# Reading a Minibinder Interface on Mth938-like Domain-Containing Protein

The target is Mth938-like domain-containing protein, and the binder is a small designed protein.

Target sequence: MAWEAGQGHYPYQATIDAYGDGGFRFAEMSHRGSLICLPSGMYAWHVEAAGDVTLVSLARVIESADNIDVLLIGMGPDIAAIPPEIRATLREKGVIVEAVSTGSAIRTYNVLLAENRAVGAALISVEKAR

Starting design, the first parent: DNNWVRVGRSKVLTISEADFEAVRAELEADPDKTVTVTINGETVTITAEDLRGLHGFIMFLDPDDDRLYYSYVFKVEVDGEERVVKVTRPVQ

Computed backbone of the complex, before any changes:
């Protein structure tokens, strides 16, 4: 089993318990920085701002597209647009994309996951949660 | 001045390292038995099969704590529901 210190990889999908101060809490643990949440687990995401959301930075999500129906993208403290090719690429793989604020993305993600829906999330961390 | 917002509650069952090692010892001695432990007031039954799914990882435990912790997780069934059990090892 491969270990990467400070990478935030957790081997199961989890709901998010809290966010803010540049990070997220889940499974009674703390993750610093941005986060990808997939059926395969919770992963560090090296994206700090909405402008860094690209097909390349979403590669891990795209690799898992067969396992989700919906992707929530948390764009930071406020809504921001994503490049149109992201929606198009994921739609071709059967994934509906919702790009909203990080707080809104988390809340929808938690509801859908609690309903056992095939959901993923890519969440940009925020300093102050709302 | 709290920058955090709570949006959910963890359902993870965090077992002490001492209790976890006791469970492992019992199941090593008799792999066909089930071992019952109490975790935060909940009764949890663990089998050797459950432990075969053990996964280890390293993460921060608290937001203000710069130490990394070794943790192990596995899944158990509690009243027909899948639950995650976590044991966290102190950093020596």
């Amino acid at each position: 089993m491969a270990w990467e210190a400070g990478q935030g990889h957790y081997p199961y999908q989890a709901t998010i318990d809290a966010y803010g101060d540049g990070g997220f809490r889940f499974a009674e643990m703390s993750h610093r920085g941005s986060l990808i949440c997939l059926p395969s687990g919770m992963y560090a995401w090296h994206v700090e701002a909405a402008g860094d959301v690209t097909l390349v930075s979403l590669a891990r999500v795209i690799e898992s597209a067969d396992n989700i129906d919906v992707l929530l993208i948390g764009m930071g403290p406020d809504i921001a647009a994503i490049p149109p090719e992201i929606r198009a690429t994921l739609r071709e793989k059967g994934v509906i994309v919702e790009a909203v604020s990080t707080g809104s993305a988390i809340r929808t993600y938690n509801v859908l996951l609690a309903e056992n829906r095939a959901v993923g999330a890519a969440l940009i961390s925020v300093e102050k949660a709302r | 001045d709290n920058n955090w917002v709570r949006v959910g509650r963890s359902k993870v069952l965090t077992i002490s390292e001492a209790d976890f090692e006791a469970v492992r010892a019992e199941l090593e001695a008799d792999p066909d038995k089930t071992v019952t432990v109490t975790i935060n007031g909940e009764t949890v039954t663990i089998t050797a099969e459950d432990l075969r799914g053990l996964h280890g990882f390293i993460m921060f435990l608290d937001p203000d704590d710069d130490r990394l912790y070794y943790s192990y997780v596995f899944k158990v069934e509690v009243d027909g529901e899948e639950r995650v059990v976590k044991v966290t090892r102190p950093v020596q």

Structures and outcomes here are all computed by a prediction model, not measured, and real binding may differ.

## 1. Substitutions at 21, 56, 75 and 88

This variant puts leucine in place of Glu21 on the binder's helix, serine in place of Gly56 and arginine in place of Lys75 on neighboring strands, and serine in place of Thr88 on the last strand. In the parent, Lys75 rests against the target's Tyr12 and Gly56 only grazes the target's Trp3. Glu21 and Thr88 have no lasting contact. How would these substitutions change the interaction with the target?

Result: They would strengthen it, by prediction, and the variant becomes the new parent. Arg75 still covers Tyr12, while the other new residues make no lasting contact. Lys86 even loses its side-chain hydrogen bonds to the target's backbone at Ala27 and Glu28. The contacts don't explain the gain, and nothing here separates the substitutions.

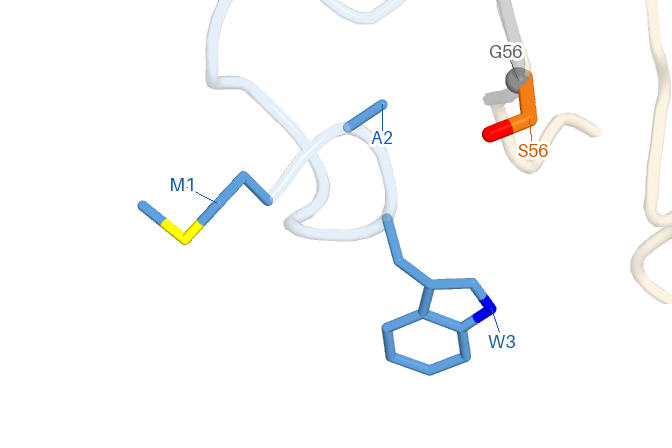
Serine in place of Gly56, with the old side chain in gray, the new one in orange and the target's Met1, Ala2 and Trp3 in blue. The close-ups each come from a single predicted structure, whose polar contacts are dashed; the discussion ignores those that don't recur across predictions.

## 2. Substitutions at 3, 12, 63 and 74

Here arginine goes in place of Asn3, isoleucine in place of Val12, alanine in place of Pro63 and tyrosine in place of Phe74. Asn3, in a loop near the binder's start, touches the target's Asp21, Glu127 and Lys128 and pairs backbone to backbone with Ala129. Val12 meets the target's Ala27, Pro63 meets Arg25, and Phe74 lightly brushes Tyr12. For binding to the target, is this variant an upgrade or a downgrade?

Result: A large downgrade, as modelled, so the parent stays. Arg3 forms a salt bridge with the target's Asp21, but its backbone pairing shifts to Asp21 and the link to Ala129 is gone. Ile12 adds contact with Glu28, and Ala63 keeps only a light touch. Perhaps the new charge attraction doesn't repay the lost backbone pairing, though any of the substitutions could contribute.

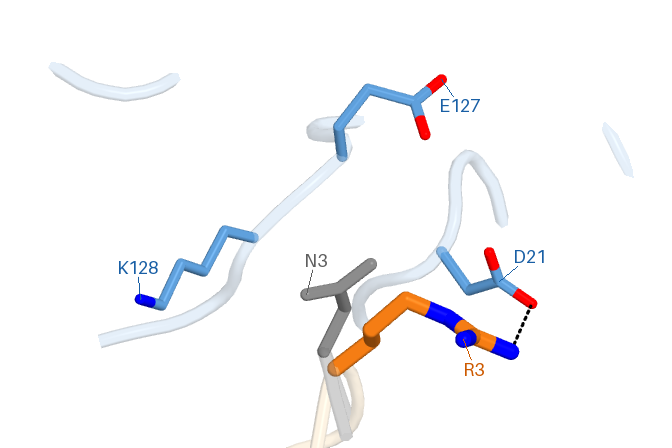
Arginine in place of Asn3, shown with the target's Asp21, Glu127 and Lys128.

## 3. Asparagine in place of Asp62

Asp62 sits in the loop after the binder's fourth strand, where it lightly touches the target's Arg25 and Ser30. Asparagine is almost the same size but carries no charge. What happens to binding in this variant?

Result: It likely goes down, and the parent is kept. Asn62 makes the same light contacts, so the contact pattern itself shows no difference. As this is the only substitution, the predicted loss does belong to it. A plausible reason is that a negative charge near the target's positive Arg25 is favorable, even without a close salt bridge.

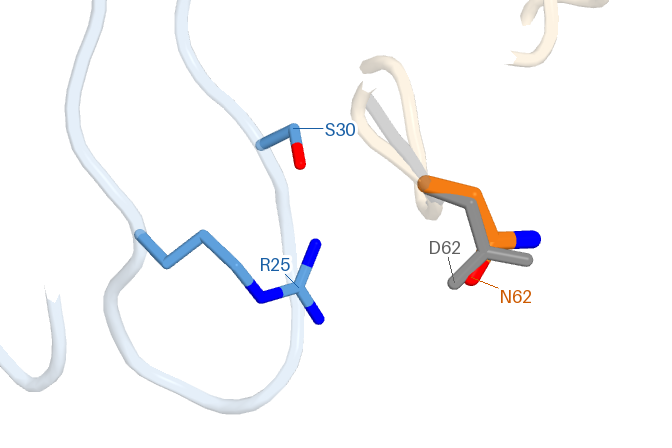
Asparagine in place of Asp62, shown with the target's Arg25 and Ser30.

## 4. Isoleucine in place of Ser71

Ser71 lies on the binder's fifth strand and has no lasting contact with the target. The substitution trades a small polar side chain for a larger, greasy one. How would it change the interaction with the target?

Result: It would strengthen it, according to the model, and this variant is the parent from here on. Ile71 now rests against the target's Met29. Elsewhere, Arg9 and Ser10 gain hydrogen bonds to Asp17, and Ser10 another to the backbone of Ala27, while His55 loses Tyr12 and Met59 loses Phe26. The likely reason is simple: one hydrophobic side chain now meets another.

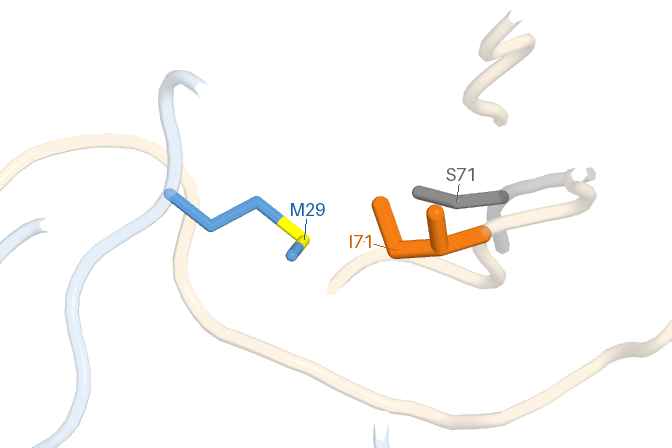
Isoleucine in place of Ser71, shown with the target's Met29.

## 5. Substitutions at 32, 60 and 68

Serine goes in place of Asp32, methionine in place of Phe60 and glutamate in place of Leu68. All three sit in binder loops, but only Phe60 touches the target: it lies against Ser30 and Arg32 and pairs backbone to backbone with Ser30. For binding to the target, is this variant an upgrade or a downgrade?

Result: A predicted upgrade, and it takes over as the parent. Met60 repeats the contacts of Phe60, and positions 32 and 68 still have no lasting contact. Nearby, Ile58 gains the target's Ala5 and Met59 regains Phe26. These small shifts don't clearly account for the improvement, and the substitutions can't be told apart.

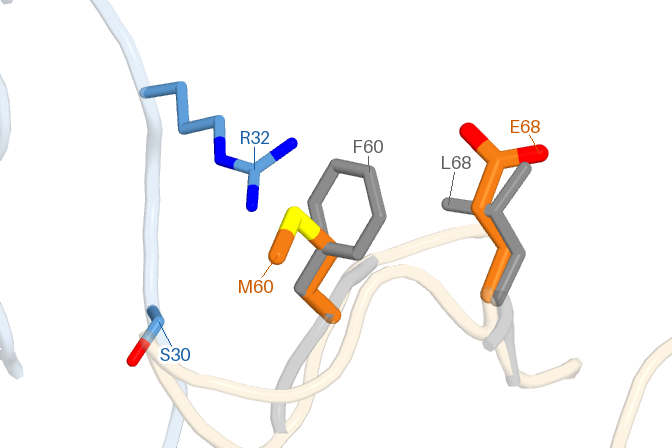
Methionine in place of Phe60 and glutamate in place of Leu68, shown with the target's Ser30 and Arg32.

## 6. Substitutions at 3, 17, 75 and 89

Aspartate goes in place of Asn3, tyrosine in place of Glu17, threonine in place of Arg75 and lysine in place of Arg89. Asn3 touches the target's Asp21 and pairs with the backbone of Ala129. Glu17, on the helix, hydrogen-bonds to the target's Trp3 and lies against it. Arg89, on the last strand, also covers Trp3, and Arg75 covers Tyr12. What happens to binding in this variant?

Result: It likely goes down, and by a lot, so the parent is unchanged. Asp3 now sits close to the target's Asp21, and the pairing with Ala129 is lost. Tyr17 and Lys89 no longer hold Trp3, while Thr75 still reaches Tyr12. Repulsion between the two negative aspartates probably hurts, but the other substitutions may share the blame.

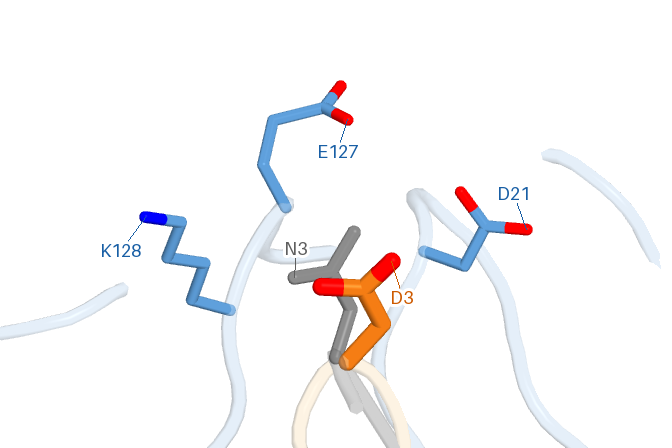
Aspartate in place of Asn3, shown with the target's Asp21, Glu127 and Lys128.

## 7. Leucine in place of Val87

Val87, on the binder's last strand, rests against the target's Trp3. Leucine is slightly larger and equally greasy. How would this substitution change the interaction with the target?

Result: It likely wouldn't change it, and the parent stays in place. Leu87 keeps the contact with Trp3. Hydrogen bonds from Ser10 to the backbone of Ala27, from Thr14 to Glu28 and from Glu17 to Trp3 disappear, apparently at little predicted cost. The even outcome fits the exchange of one hydrophobic side chain for another.

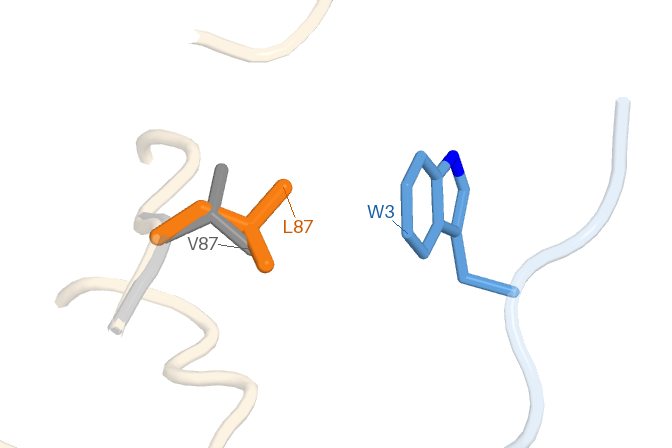
Leucine in place of Val87, shown with the target's Trp3.

## 8. Alanine in place of Arg75

Arg75 is on the fifth strand, where its long side chain lies against the target's Tyr12. Alanine removes most of that side chain and its positive charge. For binding to the target, is this variant an upgrade or a downgrade?

Result: A downgrade, in the model's view, and the parent is retained. Ala75 still touches Tyr12 and even gains a hydrogen bond to it through its own backbone, while Val84 picks up Tyr10. So the loss isn't one of contact altogether. More likely, the short side chain covers the aromatic ring less well than the long one.

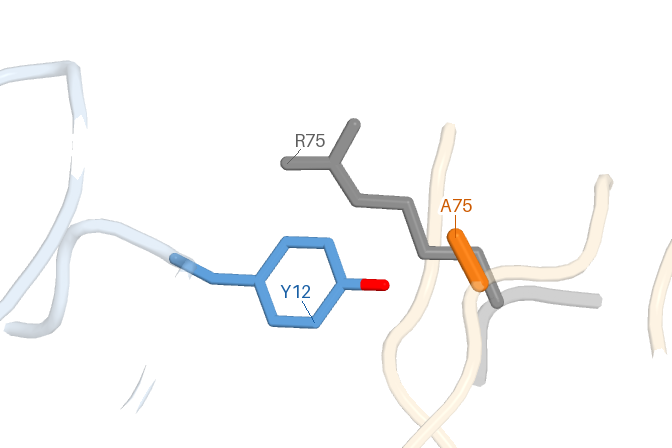
Alanine in place of Arg75, shown with the target's Tyr12.

## 9. Substitutions at 56, 60 and 75

This variant puts glycine in place of Ser56, phenylalanine in place of Met60 and lysine in place of Arg75, which restores the starting design's residues at all three positions. In the parent, the side chain of Ser56 hydrogen-bonds to the target's backbone at Glu4 and Gly6, and its backbone pairs with Gly6 and Gln7. Met60 holds Ser30 and Arg32, and Arg75 holds Tyr12. What happens to binding in this variant?

Result: It likely stays put, and the parent is not replaced. Gly56 loses its hydrogen bonds and only skims Gly6 and Gly8, yet Phe60 and Lys75 keep the contacts of the residues they replace. Phe20 also gains Met1. Lysine matches arginine in charge and is similarly long, which may be why that exchange is tolerated, though opposing effects could be hidden in the total.

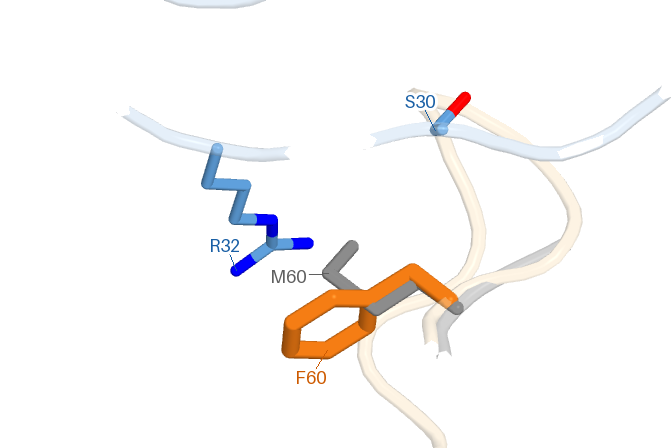
Phenylalanine in place of Met60, shown with the target's Ser30 and Arg32.

## 10. Histidine in place of Tyr70

Tyr70, on the fifth strand, lies against the target's Trp3. Histidine is smaller and more polar, though still aromatic. How would this substitution change the interaction with the target?

Result: It likely wouldn't change it, so the parent carries on. His70 loses Trp3, Glu17 lets go of the same residue, and Tyr72 drops its side-chain hydrogen bond to the backbone of Glu4. The one gain is Pro63 against Ser30. On contacts alone a loss would be expected, and they don't explain why the model sees none.

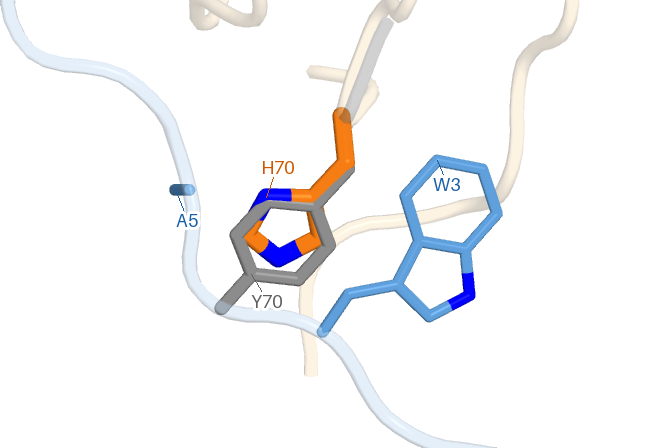
Histidine in place of Tyr70, shown with the target's Trp3 and Ala5.

## 11. Substitutions at 17, 73 and 89

Arginine goes in place of Glu17, glutamine in place of Val73 and glutamate in place of Arg89. Glu17 and Arg89 both contact the target's Trp3, the first with a hydrogen bond. Val73, on the fifth strand, fits against Pro11 and Tyr12. For binding to the target, is this variant an upgrade or a downgrade?

Result: A steep downgrade, by prediction, and the parent remains. The model can't settle on how this variant would dock, so there are no new contacts to read. One likely factor is polar glutamine where greasy valine met Pro11 and Tyr12, but the two charge reversals came along with it.

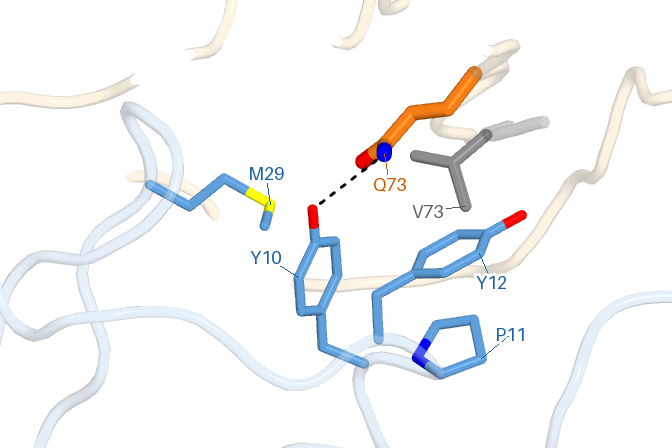
Glutamine in place of Val73, shown with the target's Tyr10, Pro11, Tyr12 and Met29.

## 12. Substitutions at 72, 75 and 87

Tryptophan goes in place of Tyr72, alanine in place of Arg75 and serine in place of Val87. Tyr72 lies against the target's Trp3, and its side chain hydrogen-bonds to the backbone of Glu4. Arg75 covers Tyr12, and Val87 covers Trp3. What happens to binding in this variant?

Result: It likely goes down sharply, and the parent holds its place. The predicted docking is too uncertain to give contacts. Alanine at 75 is also expected to weaken binding by itself, but less severely, so the other substitutions probably add to the loss. Serine at 87 may matter because it is small and polar where Trp3 had a hydrophobic neighbor.

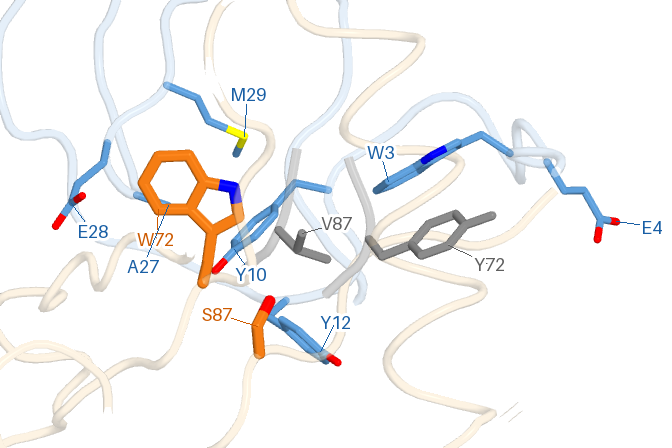
Tryptophan in place of Tyr72 and serine in place of Val87, laid onto the earlier design's pose, with the target's Trp3, Glu4, Tyr10, Tyr12, Ala27, Glu28 and Met29.

## 13. Substitutions at 55, 60 and 88

Tyrosine goes in place of His55, asparagine in place of Met60 and isoleucine in place of Ser88. His55, on the fourth strand, touches the target's Pro11. Met60 lies against Ser30 and Arg32 and pairs with the backbone of Ser30, while Ser88 only grazes Trp3. How would these substitutions change the interaction with the target?

Result: They would weaken it greatly, the model suggests, and the parent stands. Again no dependable docked arrangement emerges. Asparagine is shorter and more polar than methionine or phenylalanine, both of which keep the contacts at position 60, so it may be part of the problem. The other two can't be cleared.

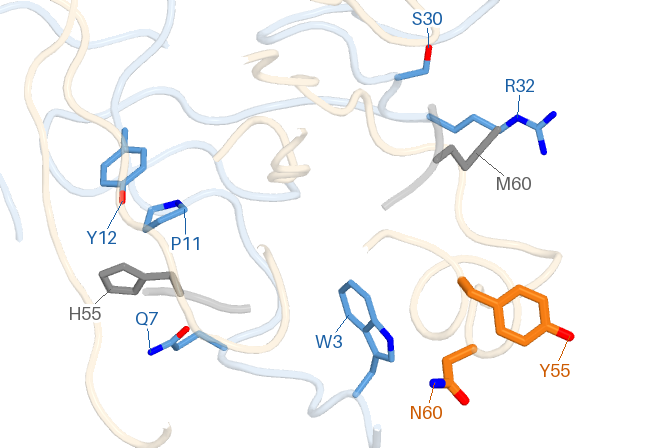
Asparagine in place of Met60 and tyrosine in place of His55, laid onto the earlier design's pose, with the target's Trp3, Gln7, Pro11, Tyr12, Ser30 and Arg32.

## 14. Substitutions at 24, 61 and 73

Proline goes in place of Arg24, alanine in place of Leu61 and isoleucine in place of Val73. Arg24, on the helix, touches the target's Met1. Leu61, in a loop, hydrogen-bonds to Arg25 through its backbone, and Val73 sits against Pro11 and Tyr12. For binding to the target, is this variant an upgrade or a downgrade?

Result: A computed downgrade, and a large one, so the parent is not displaced. Pro24 still touches Met1, and Ile73 adds Tyr10 to its neighbors. But Ala61 loses its hydrogen bond, as do Arg9 and Ser10, which had held Asp17. Proline usually disrupts a helix, which may be one cause among several.

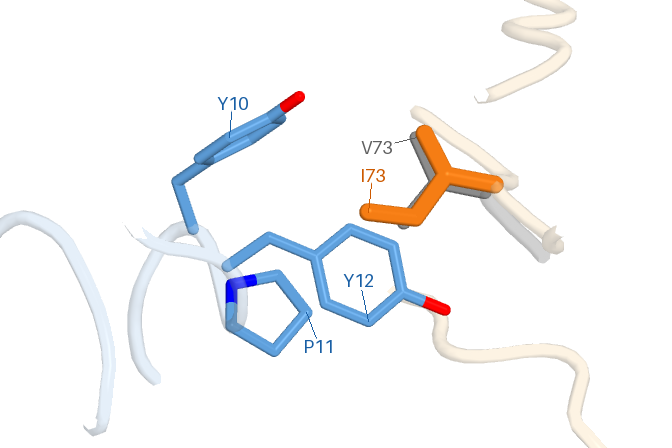
Isoleucine in place of Val73, shown with the target's Tyr10, Pro11 and Tyr12.

## 15. Substitutions at 8, 59, 74 and 89

Proline goes in place of Gly8, glutamine in place of Met59, methionine in place of Phe74 and glycine in place of Arg89. Gly8, in a loop, pairs backbone to backbone with the target's Asp17. Met59, on the fourth strand, sits against Phe26 and Met29. Arg89 covers Trp3, and Phe74 brushes Tyr12. What happens to binding in this variant?

Result: It likely goes down a long way, and the parent is kept. Pro8 has no lasting contact, Gln59 and Gly89 touch the target only lightly, and Asn3 lets go of both Asp21 and Ala129. Polar glutamine is probably a poor match for Phe26 and Met29, but the lost pairing at position 8 could matter as much.

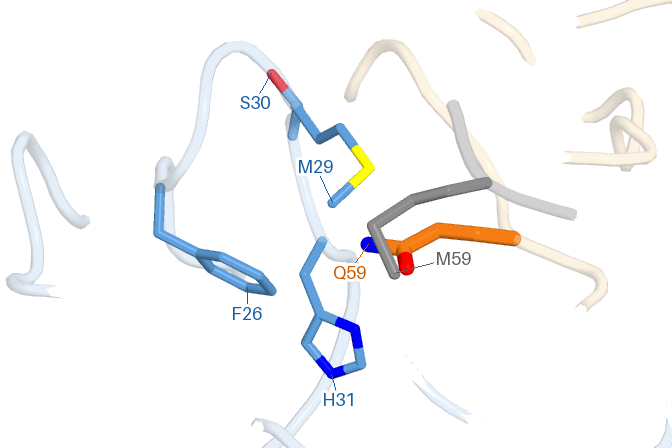
Glutamine in place of Met59, shown with the target's Phe26, Met29, Ser30 and His31.

## 16. Substitutions at 12, 14, 17 and 55

Proline goes in place of Val12, serine in place of Thr14, tyrosine in place of Glu17 and methionine in place of His55. Val12 touches the target's Ala27 and Glu28 and hydrogen-bonds to Glu28 through its backbone. Thr14 also hydrogen-bonds to Glu28, Glu17 holds Trp3, and His55 meets Pro11. How would these substitutions change the interaction with the target?

Result: They would weaken it severely, by prediction, leaving the parent as it was. Pro12 and Met55 keep their neighbors, but the hydrogen bonds at 12 and 14 are gone and Tyr17 loses Trp3. Proline is a restricted partner for backbone hydrogen bonding, which may contribute. The separate effects remain unknown.

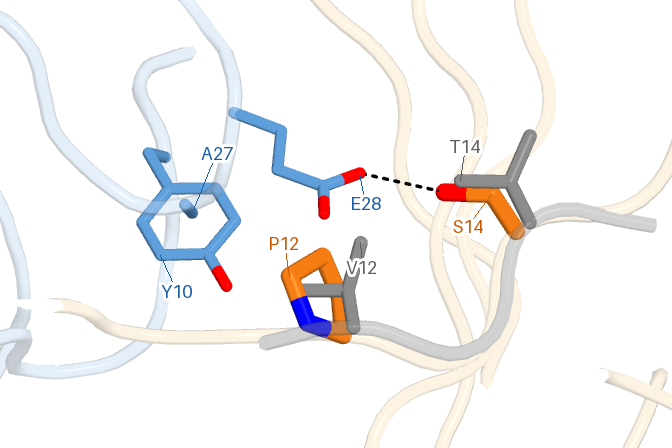
Proline in place of Val12 and serine in place of Thr14, shown with the target's Tyr10, Ala27 and Glu28.

## 17. Substitutions at 9, 10 and 89

Methionine goes in place of Arg9, histidine in place of Ser10 and threonine in place of Arg89. Arg9 and Ser10, in the loop after the first strand, both hydrogen-bond to the target's Asp17 through their backbones. The side chain of Ser10 adds hydrogen bonds to Asp17 and to the backbone of Ala27. Arg89 covers Trp3. For binding to the target, is this variant an upgrade or a downgrade?

Result: A marked downgrade, as predicted, and the parent persists. Both backbone links to Asp17 survive, but His10 loses the side-chain hydrogen bonds and lies against Ala27 instead. Thr89 loses Trp3. Histidine is much bulkier than serine and may not fit the same small space, though this remains a guess with three substitutions at once.

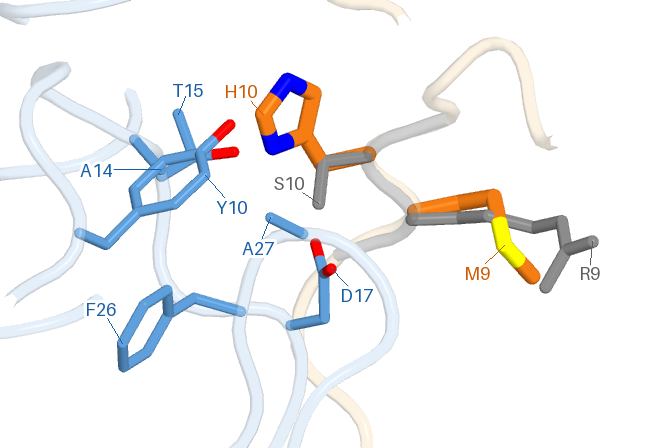
Histidine in place of Ser10 and methionine in place of Arg9, shown with the target's Tyr10, Ala14, Thr15, Asp17, Phe26 and Ala27.

## 18. Substitutions at 4, 6, 21 and 56

Phenylalanine goes in place of Trp4, glutamine in place of Arg6, valine in place of Leu21 and valine in place of Ser56. Trp4, on the first strand, spreads over the target from Ala18 to Asp21 and from Gly23 to Arg25. Arg6 brushes Asp17 and Ala18, Leu21 touches Met1, and Ser56 hydrogen-bonds along the target's Glu4 to Gln7 stretch. What happens to binding in this variant?

Result: It likely stays put, and the parent is carried through. Phe4 loses Gly23 and Phe24 but keeps the rest, Gln6 brushes the same residues, and Val56 swaps its hydrogen bonds for contact with Glu4. Phenylalanine is smaller than tryptophan but also aromatic, which may be why so much of that contact remains.

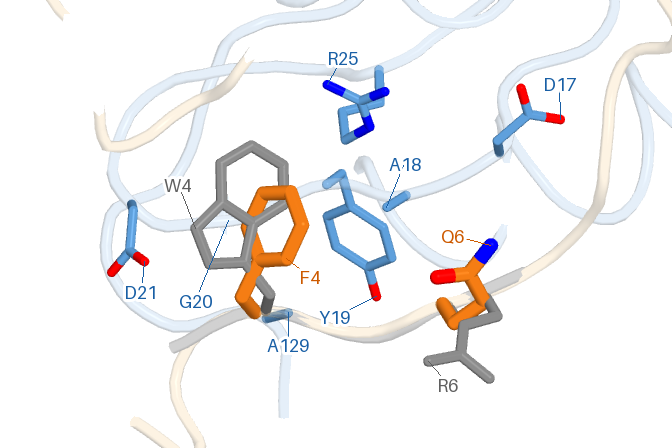
Phenylalanine in place of Trp4 and glutamine in place of Arg6, shown with the target's Asp17, Ala18, Tyr19, Gly20, Asp21, Arg25 and Ala129.

## What this target wants from a binder

The best design overall is the variant from section 5, which also carries the substitutions from sections 1 and 4. It is predicted to bind far better than the starting design.

Final design: DNNWVRVGRSKVLTISEADFLAVRAELEADPSKTVTVTINGETVTITAEDLRGLHSFIMMLDPDDDREYYIYVFRVEVDGEERVVKVSRPVQ

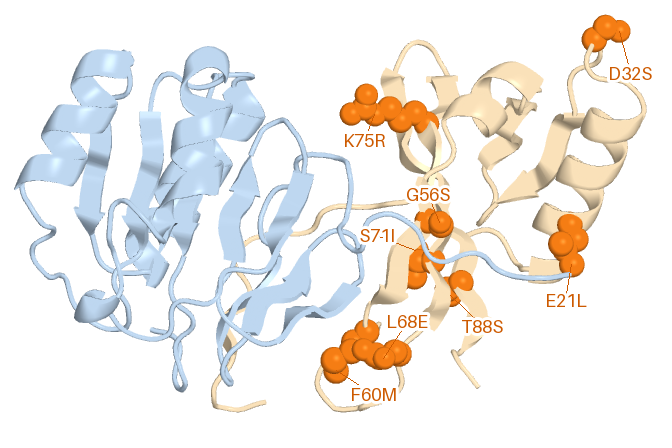
The whole final complex, with the target in pale blue, the binder in pale orange and the side chains that differ from the start as orange spheres.

The predictions favor a binder whose first strand and following loop run along the target's Asp17 to Asp21 stretch, with a broad aromatic residue at position 4 and backbone pairing at 3, 5, 7 and 8. At position 3, neutral asparagine looks safer than either charge, since both charged variants lose the pairing with Ala129, though each carried other substitutions. Small Ser10 suits its place beside Asp17 and Ala27.

Across the middle strands, the predictions favor greasy side chains: isoleucine at 71 against Met29, valine at 73 against Pro11 and Tyr12, and methionine at 59 against Phe26 and Met29. Only the gain at 71 is isolated. Position 60 accepts methionine or phenylalanine, and position 75 favors a long, positive side chain over Tyr12. Near Trp3, position 87 takes valine or leucine, and position 70 tolerates histidine.

The clearest cautions are against removing the negative charge at 62 or shortening the side chain at 75, because each was tried alone. Proline at 8, 12 or 24, polar residues at 59 or 73, and changes to Glu17 or Arg89 appear only in mixed variants with large predicted losses. They are best treated as risks, not as proven faults.